Client: The target is a GIY-YIG nuclease family protein from Fulvivirga sedimenti: MTGFFHVYILKCYDGIYYVGRTNDLYRRIKKHNNGEVEYTQSRRPVRMIYYCSFENQFLAIQFEKYLKSGSGRAFMKRHLI

The starting nanobody, numbered sequentially, is: QVQLVETGGGLVQAGGSLRLSCVASGGTSSISAMGWFRQAPGKERDFVAGINLDDGETYYQDSVKGRFTISRDNAKNTVYLQMNSLKPEDTAVYYCKAVVRIGGNIFEAKDVWGRGTLVTVSS

Backbone model:
């Protein structure tokens, strides 16, 4: 989607979840599975299981930060994964 | 602490087979996944095969599908990599990895690596 900023959740093969942000979901998931992202490099393959999109980049950045916090992780467990 | 020992590496001709073993010890009940990675000279360590020990699902890099099989011992302390139809490009140091869950945390885990075993495939 052109002009949007995405916050996404990956499920790694080992059962660990990863939160990220991108403006190009297709390119980003390929980058993860190609081993180009250090955090997930050893947890491949990964599968994108959720994403949401924002027109406002600041809001996307804030939501990513929230999901990485303790309260955001609790929210994800209850509602998104 | 969880420790991993790989065995089964060696020299084999193209088209041949090898079976790698990875024995886990020390607190193995907390291991939730295991996998095999390889590193060829001058290359980054790359995923080969993995198994999720909670659900038994297996995963393979595209280049090894149909040739390599990951499996586990019923006791869950050992995983194997059966490597068939080996090619010179499979030459690498093969590392075993275990994912050790920290309590019930599904966002963070401890990775434990073996020391590696060398596989050389000659043409």
């Amino acid at each position: 989607m052109t002009g949007f900023f995405h916050v996404y959740i990956l499920k790694c093969y080992d059962g660990i979840y990863y939160v990220g942000r991108t403006n190009d979901l297709y390119r980003r998931i390929k980058k993860h599975n190609n081993g180009e992202v250090e955090y997930t490099q050893s947890r491949r393959p990964v599968r994108m299981i959720y994403y949401c999109s924002f027109e406002n980049q600041f809001l996307a950045i804030q939501f990513e930060k929230y999901l990485k916090s303790g309260s955001g992780r609790a929210f994800m467990k209850r509602h998104l994964i | 602490q969880v420790q991993l020992v790989e065995t089964g590496g060696g020299l084999v001709q193209a088209g041949g087979s090898l079976r790698l073993s990875c024995v886990a010890s020390g607190g193995t009940s907390s291991i939730s996944a295991m996998g095999w990675f390889r590193q060829a000279p001058g290359k980054e360590r790359d995923f080969v095969a993995g198994i999720n020990l909670d659900d038994g699902e297996t995963y393979y890099q595209d280049s090894v599908k149909g040739r390599f099989t990951i499996s586990r011992d019923n006791a869950k302390n050992t995983v194997y990599l059966q490597m068939n139809s080996l090619k010179p490009e499979d030459t690498a140091v093969y590392y075993c990895k275990a994912v050790v869950r920290i309590g019930g945390n599904i966002f963070e885990a401890k990775d434990v690596w073996g020391r590696g075993t060398l596989v050389t495939v000659s043409s």

Consultant: All structures and binding changes here are computed predictions, unconfirmed by measurement.

Client: Would E57R/E108D be preferred over the starting design?

Consultant: No, neither is predicted to bind better, so the start remains the running best. Binder position 57 in CDR2 has no steady contact either way. In CDR3, the shorter Asp108 keeps the salt bridge Glu108 makes with target Arg73.

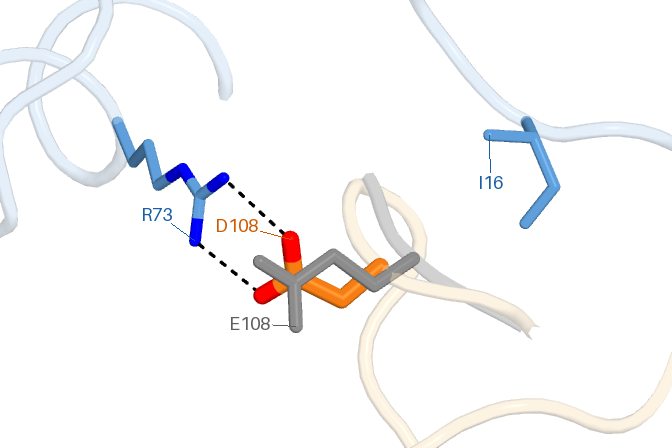
E108D beside Ile16 and Arg73, with the old side chain gray, the new one orange and target residues blue. Here and below, any dashes link polar atoms that lie close in one sampled model; the text goes by what most predictions agree on, which may be fewer bonds.

Client: With E108Q, would the complex be more or less stable?

Consultant: About equally stable, by prediction, so Glu108 stays. Neutral glutamine gives up the salt bridge and only grazes target Ile16, Tyr39 and Arg73, suggesting that the charge pair adds little.

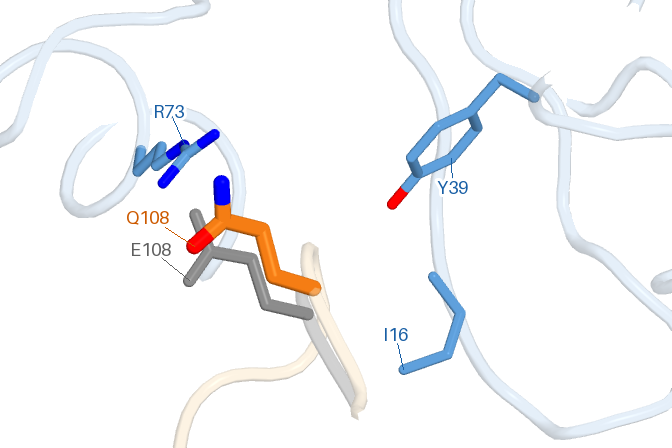
E108Q with target Ile16, Tyr39 and Arg73.

Client: Verdict on A33G/A109P?

Consultant: Predicted beneficial, and this mutant becomes the running best. In CDR1, Ala33 rests against target Asp14, whereas Gly33 forms a backbone-to-backbone hydrogen bond with it. In CDR3, Pro109 keeps alanine's contact with target Ile16 and adds Arg43. Elsewhere, binder Arg101 gains a hydrogen bond to target Gly15, and the salt bridge from binder Asp46 to target Arg44 goes. Closer backbone approach and a stiffer loop could each help, but neither substitution can be credited alone.

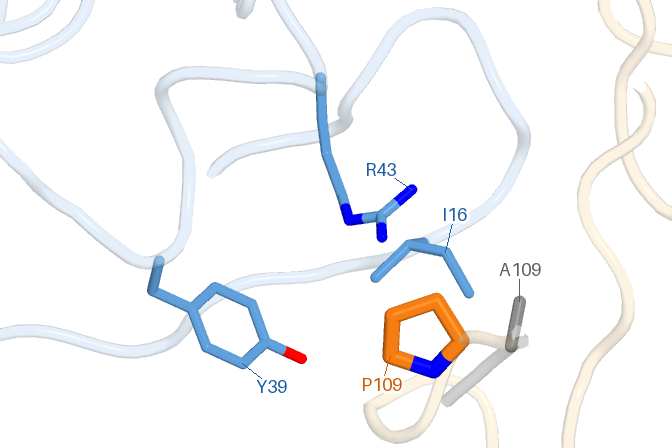
A109P with target Ile16, Tyr39 and Arg43.

Client: What do you expect from I51P?

Consultant: Binding is likely much impaired. Ile51 in CDR2 only brushes target Tyr13, yet the mutant has no reliable modelled pose. Proline may distort the binder's own backbone.

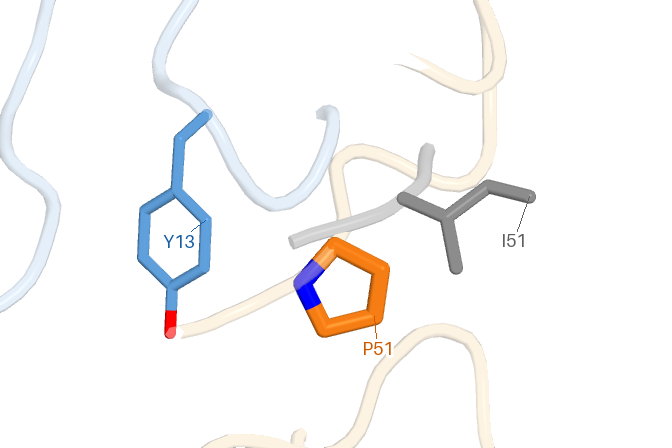
I51P with target Tyr13.

Client: What's the binding outcome of V99Y?

Consultant: A large predicted reduction. Val99 in CDR3 nestles against target Asp14 and Ile16, and with tyrosine no trustworthy pose emerges. The ring is probably too big for that space.

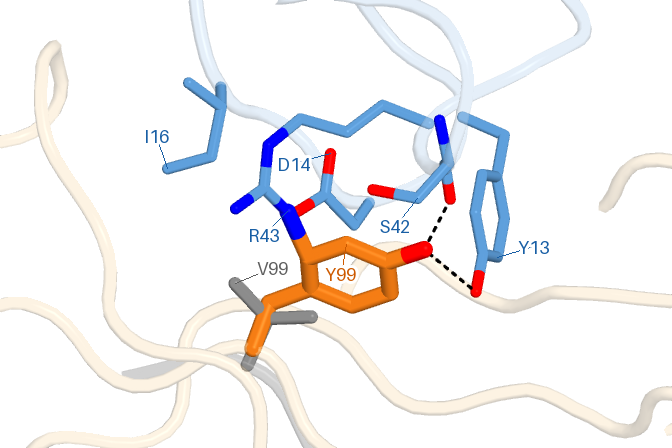
V99Y with target Tyr13, Asp14, Ile16, Ser42 and Arg43.

Client: Would V99T be preferred over the running best?

Consultant: Yes, it is predicted to bind better and is carried forward. Threonine, shaped much like valine, keeps the packing against target Asp14 and Ile16 and adds a hydrogen bond to Asp14. That apparently outweighs binder Asp111 now lying near the like-charged Asp14.

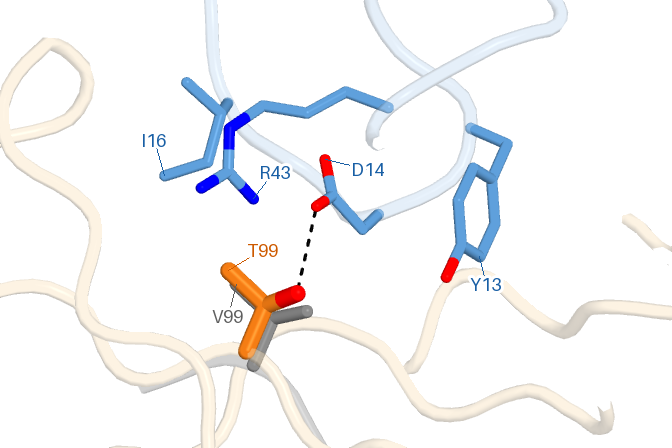
V99T with target Tyr13, Asp14, Ile16 and Arg43.

Client: Would P109D make the complex more or less stable?

Consultant: Much less stable, in the prediction. Asp109 still touches target Ile16, makes a salt bridge with Arg43 and hydrogen-bonds to Tyr39. However, binder Ser32 loses target Gly15, and binder Glu57 loses a salt bridge it has by now formed with target Arg47. Proline's hold on the loop may matter more than added polar contacts.

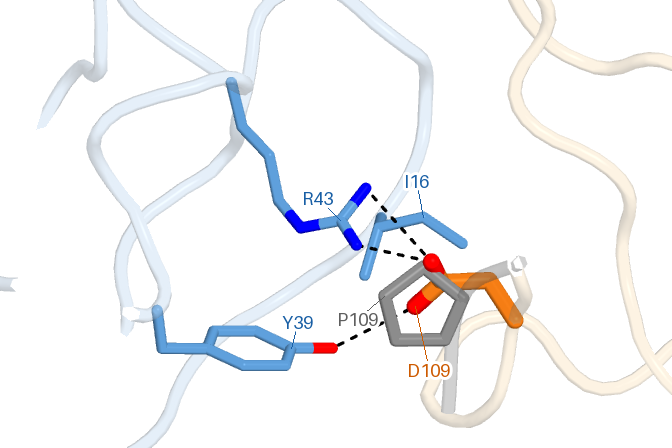
P109D with target Ile16, Tyr39 and Arg43.

Client: Your verdict on F107L?

Consultant: Beneficial by prediction, making it the running best. Phe107 in CDR3 lies against target Tyr17, Val19, Arg73 and Met76. Leucine keeps all but Met76 and reaches Lys68, although a backbone hydrogen bond to Tyr39 goes, as does binder Asn52's bond to target Tyr13. A smaller, branched hydrophobic group seems to fit this patch better than a ring.

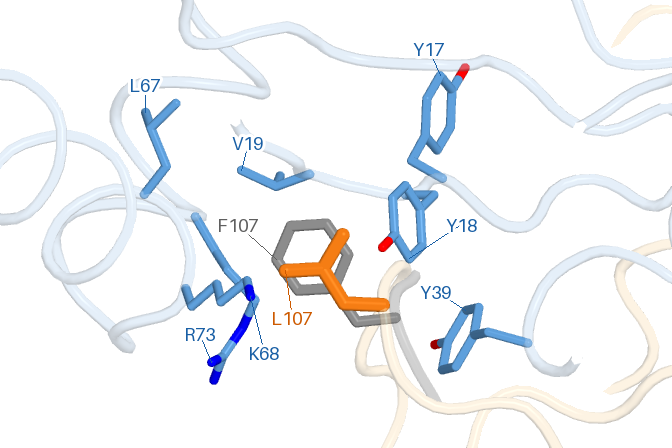
F107L with target Tyr17, Val19, Tyr39, Lys68 and Arg73.

Client: What is the expected outcome of R101F?

Consultant: Binding is likely far weaker. Arg101 in CDR3 hydrogen-bonds to the backbone of target Gly15, while phenylalanine loses that bond and hardly meets Ile16. Binder Glu57 also loses its salt bridges with target Lys11 and Arg47.

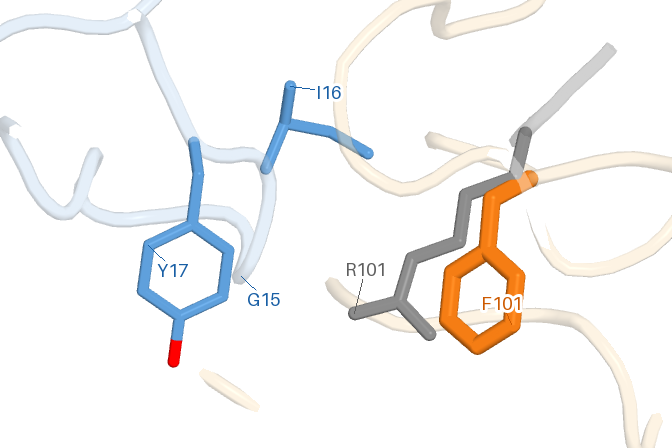
R101F with target Gly15, Ile16 and Tyr17.

Client: And the binding outcome of R101L?

Consultant: A predicted reduction. Leucine also drops arginine's bond to target Gly15 and only skims Ile16, and binder Glu57's salt bridges vanish again. A nonpolar side chain seems to find little to grip here.

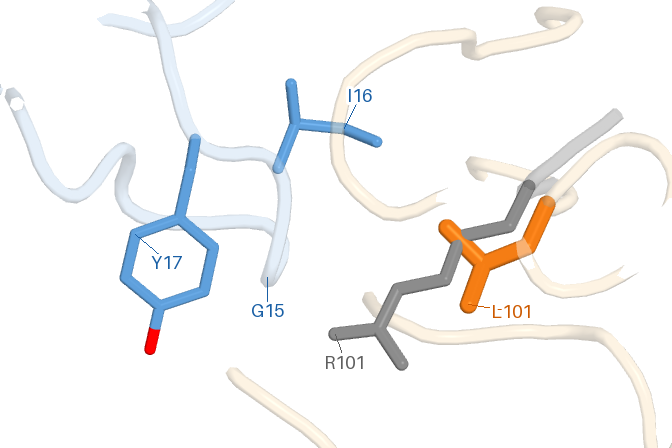
R101L with target Gly15, Ile16 and Tyr17.

Client: Would Y59F be preferred over the running best?

Consultant: No, they are predicted to bind about equally, so Tyr59 stays. Either ring at this CDR2 position sits against target Tyr13 and Pro45, so the hydroxyl looks dispensable.

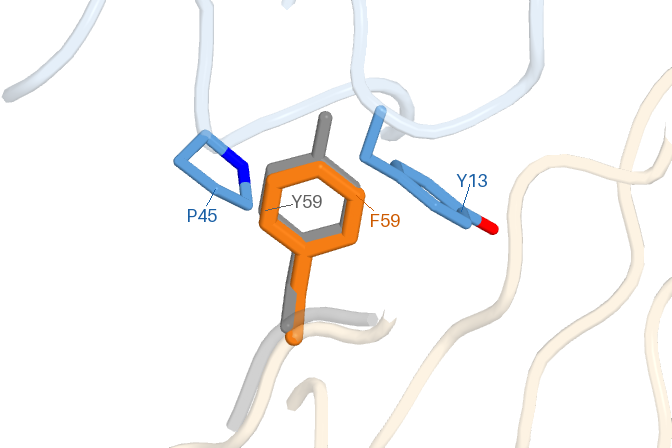
Y59F with target Tyr13 and Pro45.

Client: With P109L, is the complex more or less stable?

Consultant: Much less stable, as modelled. Leucine touches target Ile16 and Arg43 just as proline does, so local contacts don't explain it. Binder Glu57 loses its salt bridges, and as with aspartate, removing proline's constraint may shift how the binder sits.

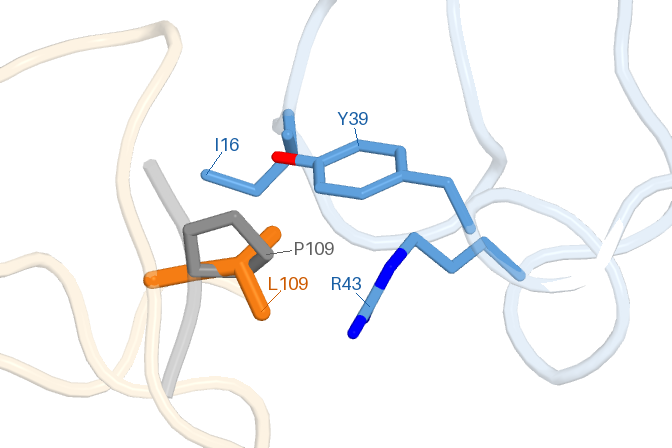
P109L with target Ile16, Tyr39 and Arg43.

Client: Verdict on G104P?

Consultant: Strongly detrimental, by prediction. Neither residue at this CDR3 position has steady target contact, but neighboring Asn105 loses its hydrogen bond to target Arg73, and binder Ser32 and Glu57 lose contacts too. The loop may need a bend that glycine allows and proline forbids.

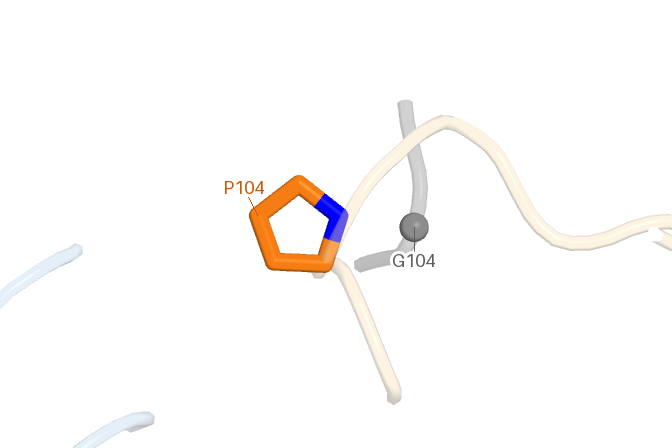
G104P, with no target residue close enough to draw.

Client: What do you expect from G50V/K97H?

Consultant: Likely impaired binding. In CDR2, Val50 presses on target Tyr13, which glycine scarcely reaches. In CDR3, His97 merely touches target Ser42, whereas Lys97 hydrogen-bonds to its side chain and backbone, despite the like-charged Arg43 nearby. Binder Gly33 also loses its bond to target Asp14. Crowding or lost hydrogen bonds could be responsible, and the substitutions can't be separated.

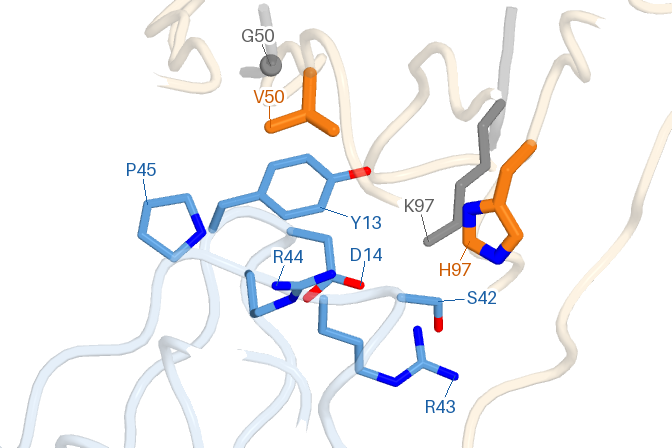
G50V/K97H with target Tyr13, Asp14, Ser42 and Arg43.

Client: What's the binding outcome of L107Y?

Consultant: A large predicted reduction. Tyrosine keeps target Tyr17 and Arg73, touches Met76 and adds hydrogen bonds involving Tyr39 and Arg73. But it gives up leucine's contacts with Val19 and Lys68, and binder Asn105 loses its bond to Arg73. Again, a ring appears to fit less well.

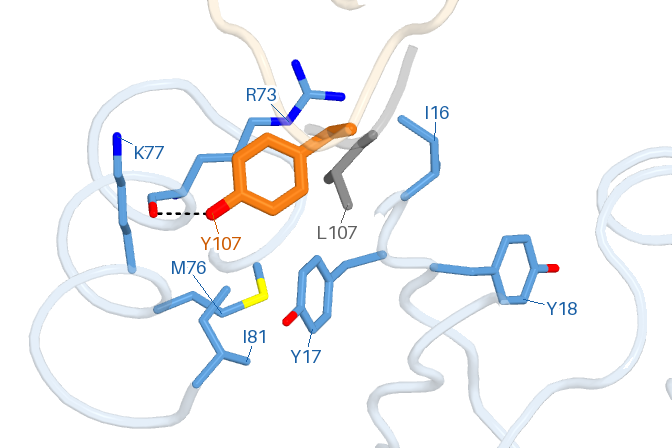
L107Y with target Tyr17, Arg73, Met76 and Lys77.

Client: Would T99A be preferred over the running best?

Consultant: No, the running best is predicted to bind better. Alanine still touches target Asp14 and Ile16 but lacks threonine's hydrogen bond, and binder Glu57's salt bridges go. Together with valine and tyrosine, this suggests the site suits a compact hydrogen-bond donor.

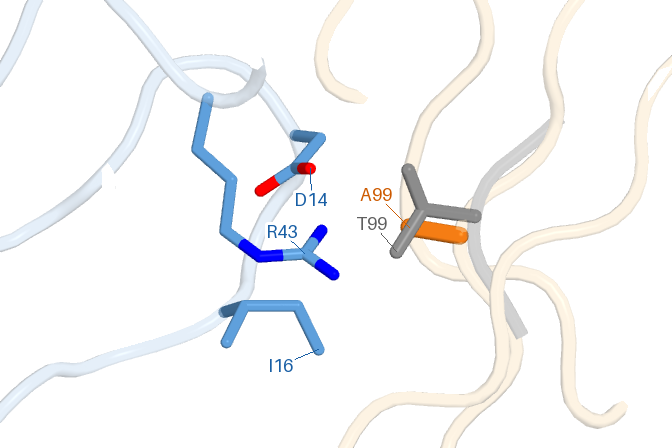
T99A with target Asp14, Ile16 and Arg43.

Client: Would R101Y leave the complex more or less stable?

Consultant: Much less stable, according to the prediction. Tyrosine keeps a hydrogen bond to the backbone of target Gly15 and adds packing on Ile16, while binder Glu57 loses target Arg47. That hydrogen bond alone therefore can't explain the preference for arginine. Its charge or flexible reach, missing from every replacement, may matter.

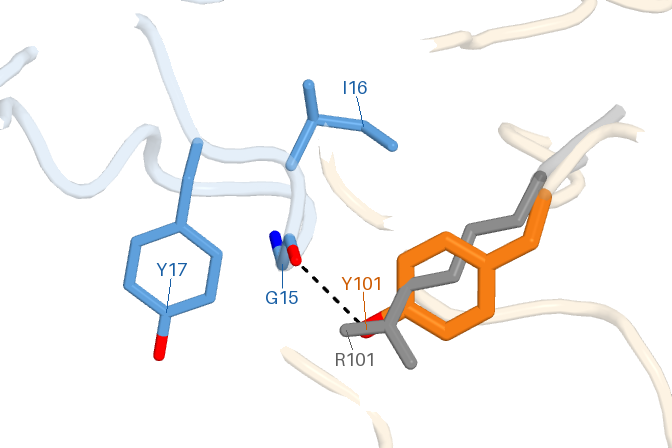
R101Y with target Gly15, Ile16 and Tyr17.

Client: Which design is best overall?

Consultant: The A33G/V99T/F107L/A109P mutant, which has a confidently modelled interface and is predicted to bind far better than the start: QVQLVETGGGLVQAGGSLRLSCVASGGTSSISGMGWFRQAPGKERDFVAGINLDDGETYYQDSVKGRFTISRDNAKNTVYLQMNSLKPEDTAVYYCKATVRIGGNILEPKDVWGRGTLVTVSS

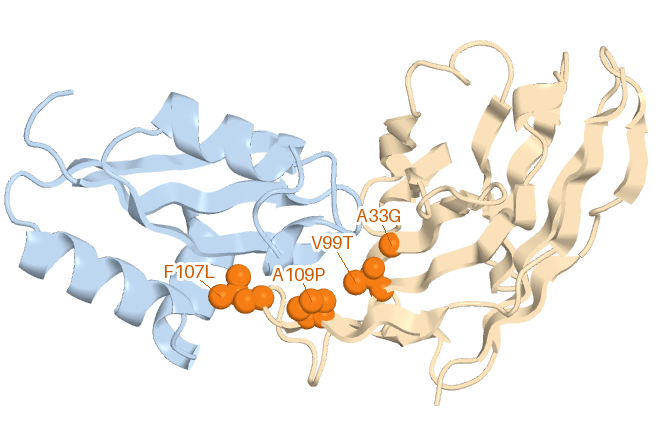
The final complex, with the target pale blue, the binder pale orange and side chains that differ from the start as orange spheres.

Client: What does this target want from a binder?

Consultant: The predictions favor a close fit along target Tyr13 to Tyr17. Binder Gly33 and compact, polar Thr99 hydrogen-bond to Asp14, Arg101 to Gly15, and the backbone of Ile106 to Tyr17. Position 107 suits leucine over an aromatic ring against target Tyr17, Val19, Lys68 and Arg73, while 59 accepts either tyrosine or phenylalanine against Tyr13 and Pro45.

They also favor keeping Pro109 and Gly104, probably for loop shape, and Gly50 with Lys97. Binder Asp111 pairs with target Arg43, and acidic Asp55 and Glu57 face the target's Lys11 and Arg47 patch. Glu57's salt bridges often disappear in mutants predicted to be weaker, though that may be a symptom rather than a cause. The charge at 108 looks optional.

Avoid proline at 51 or 104, a bulky ring at 99, and hydrophobic or aromatic replacements for Arg101. In these predictions, an added contact seldom pays if others across the interface are lost.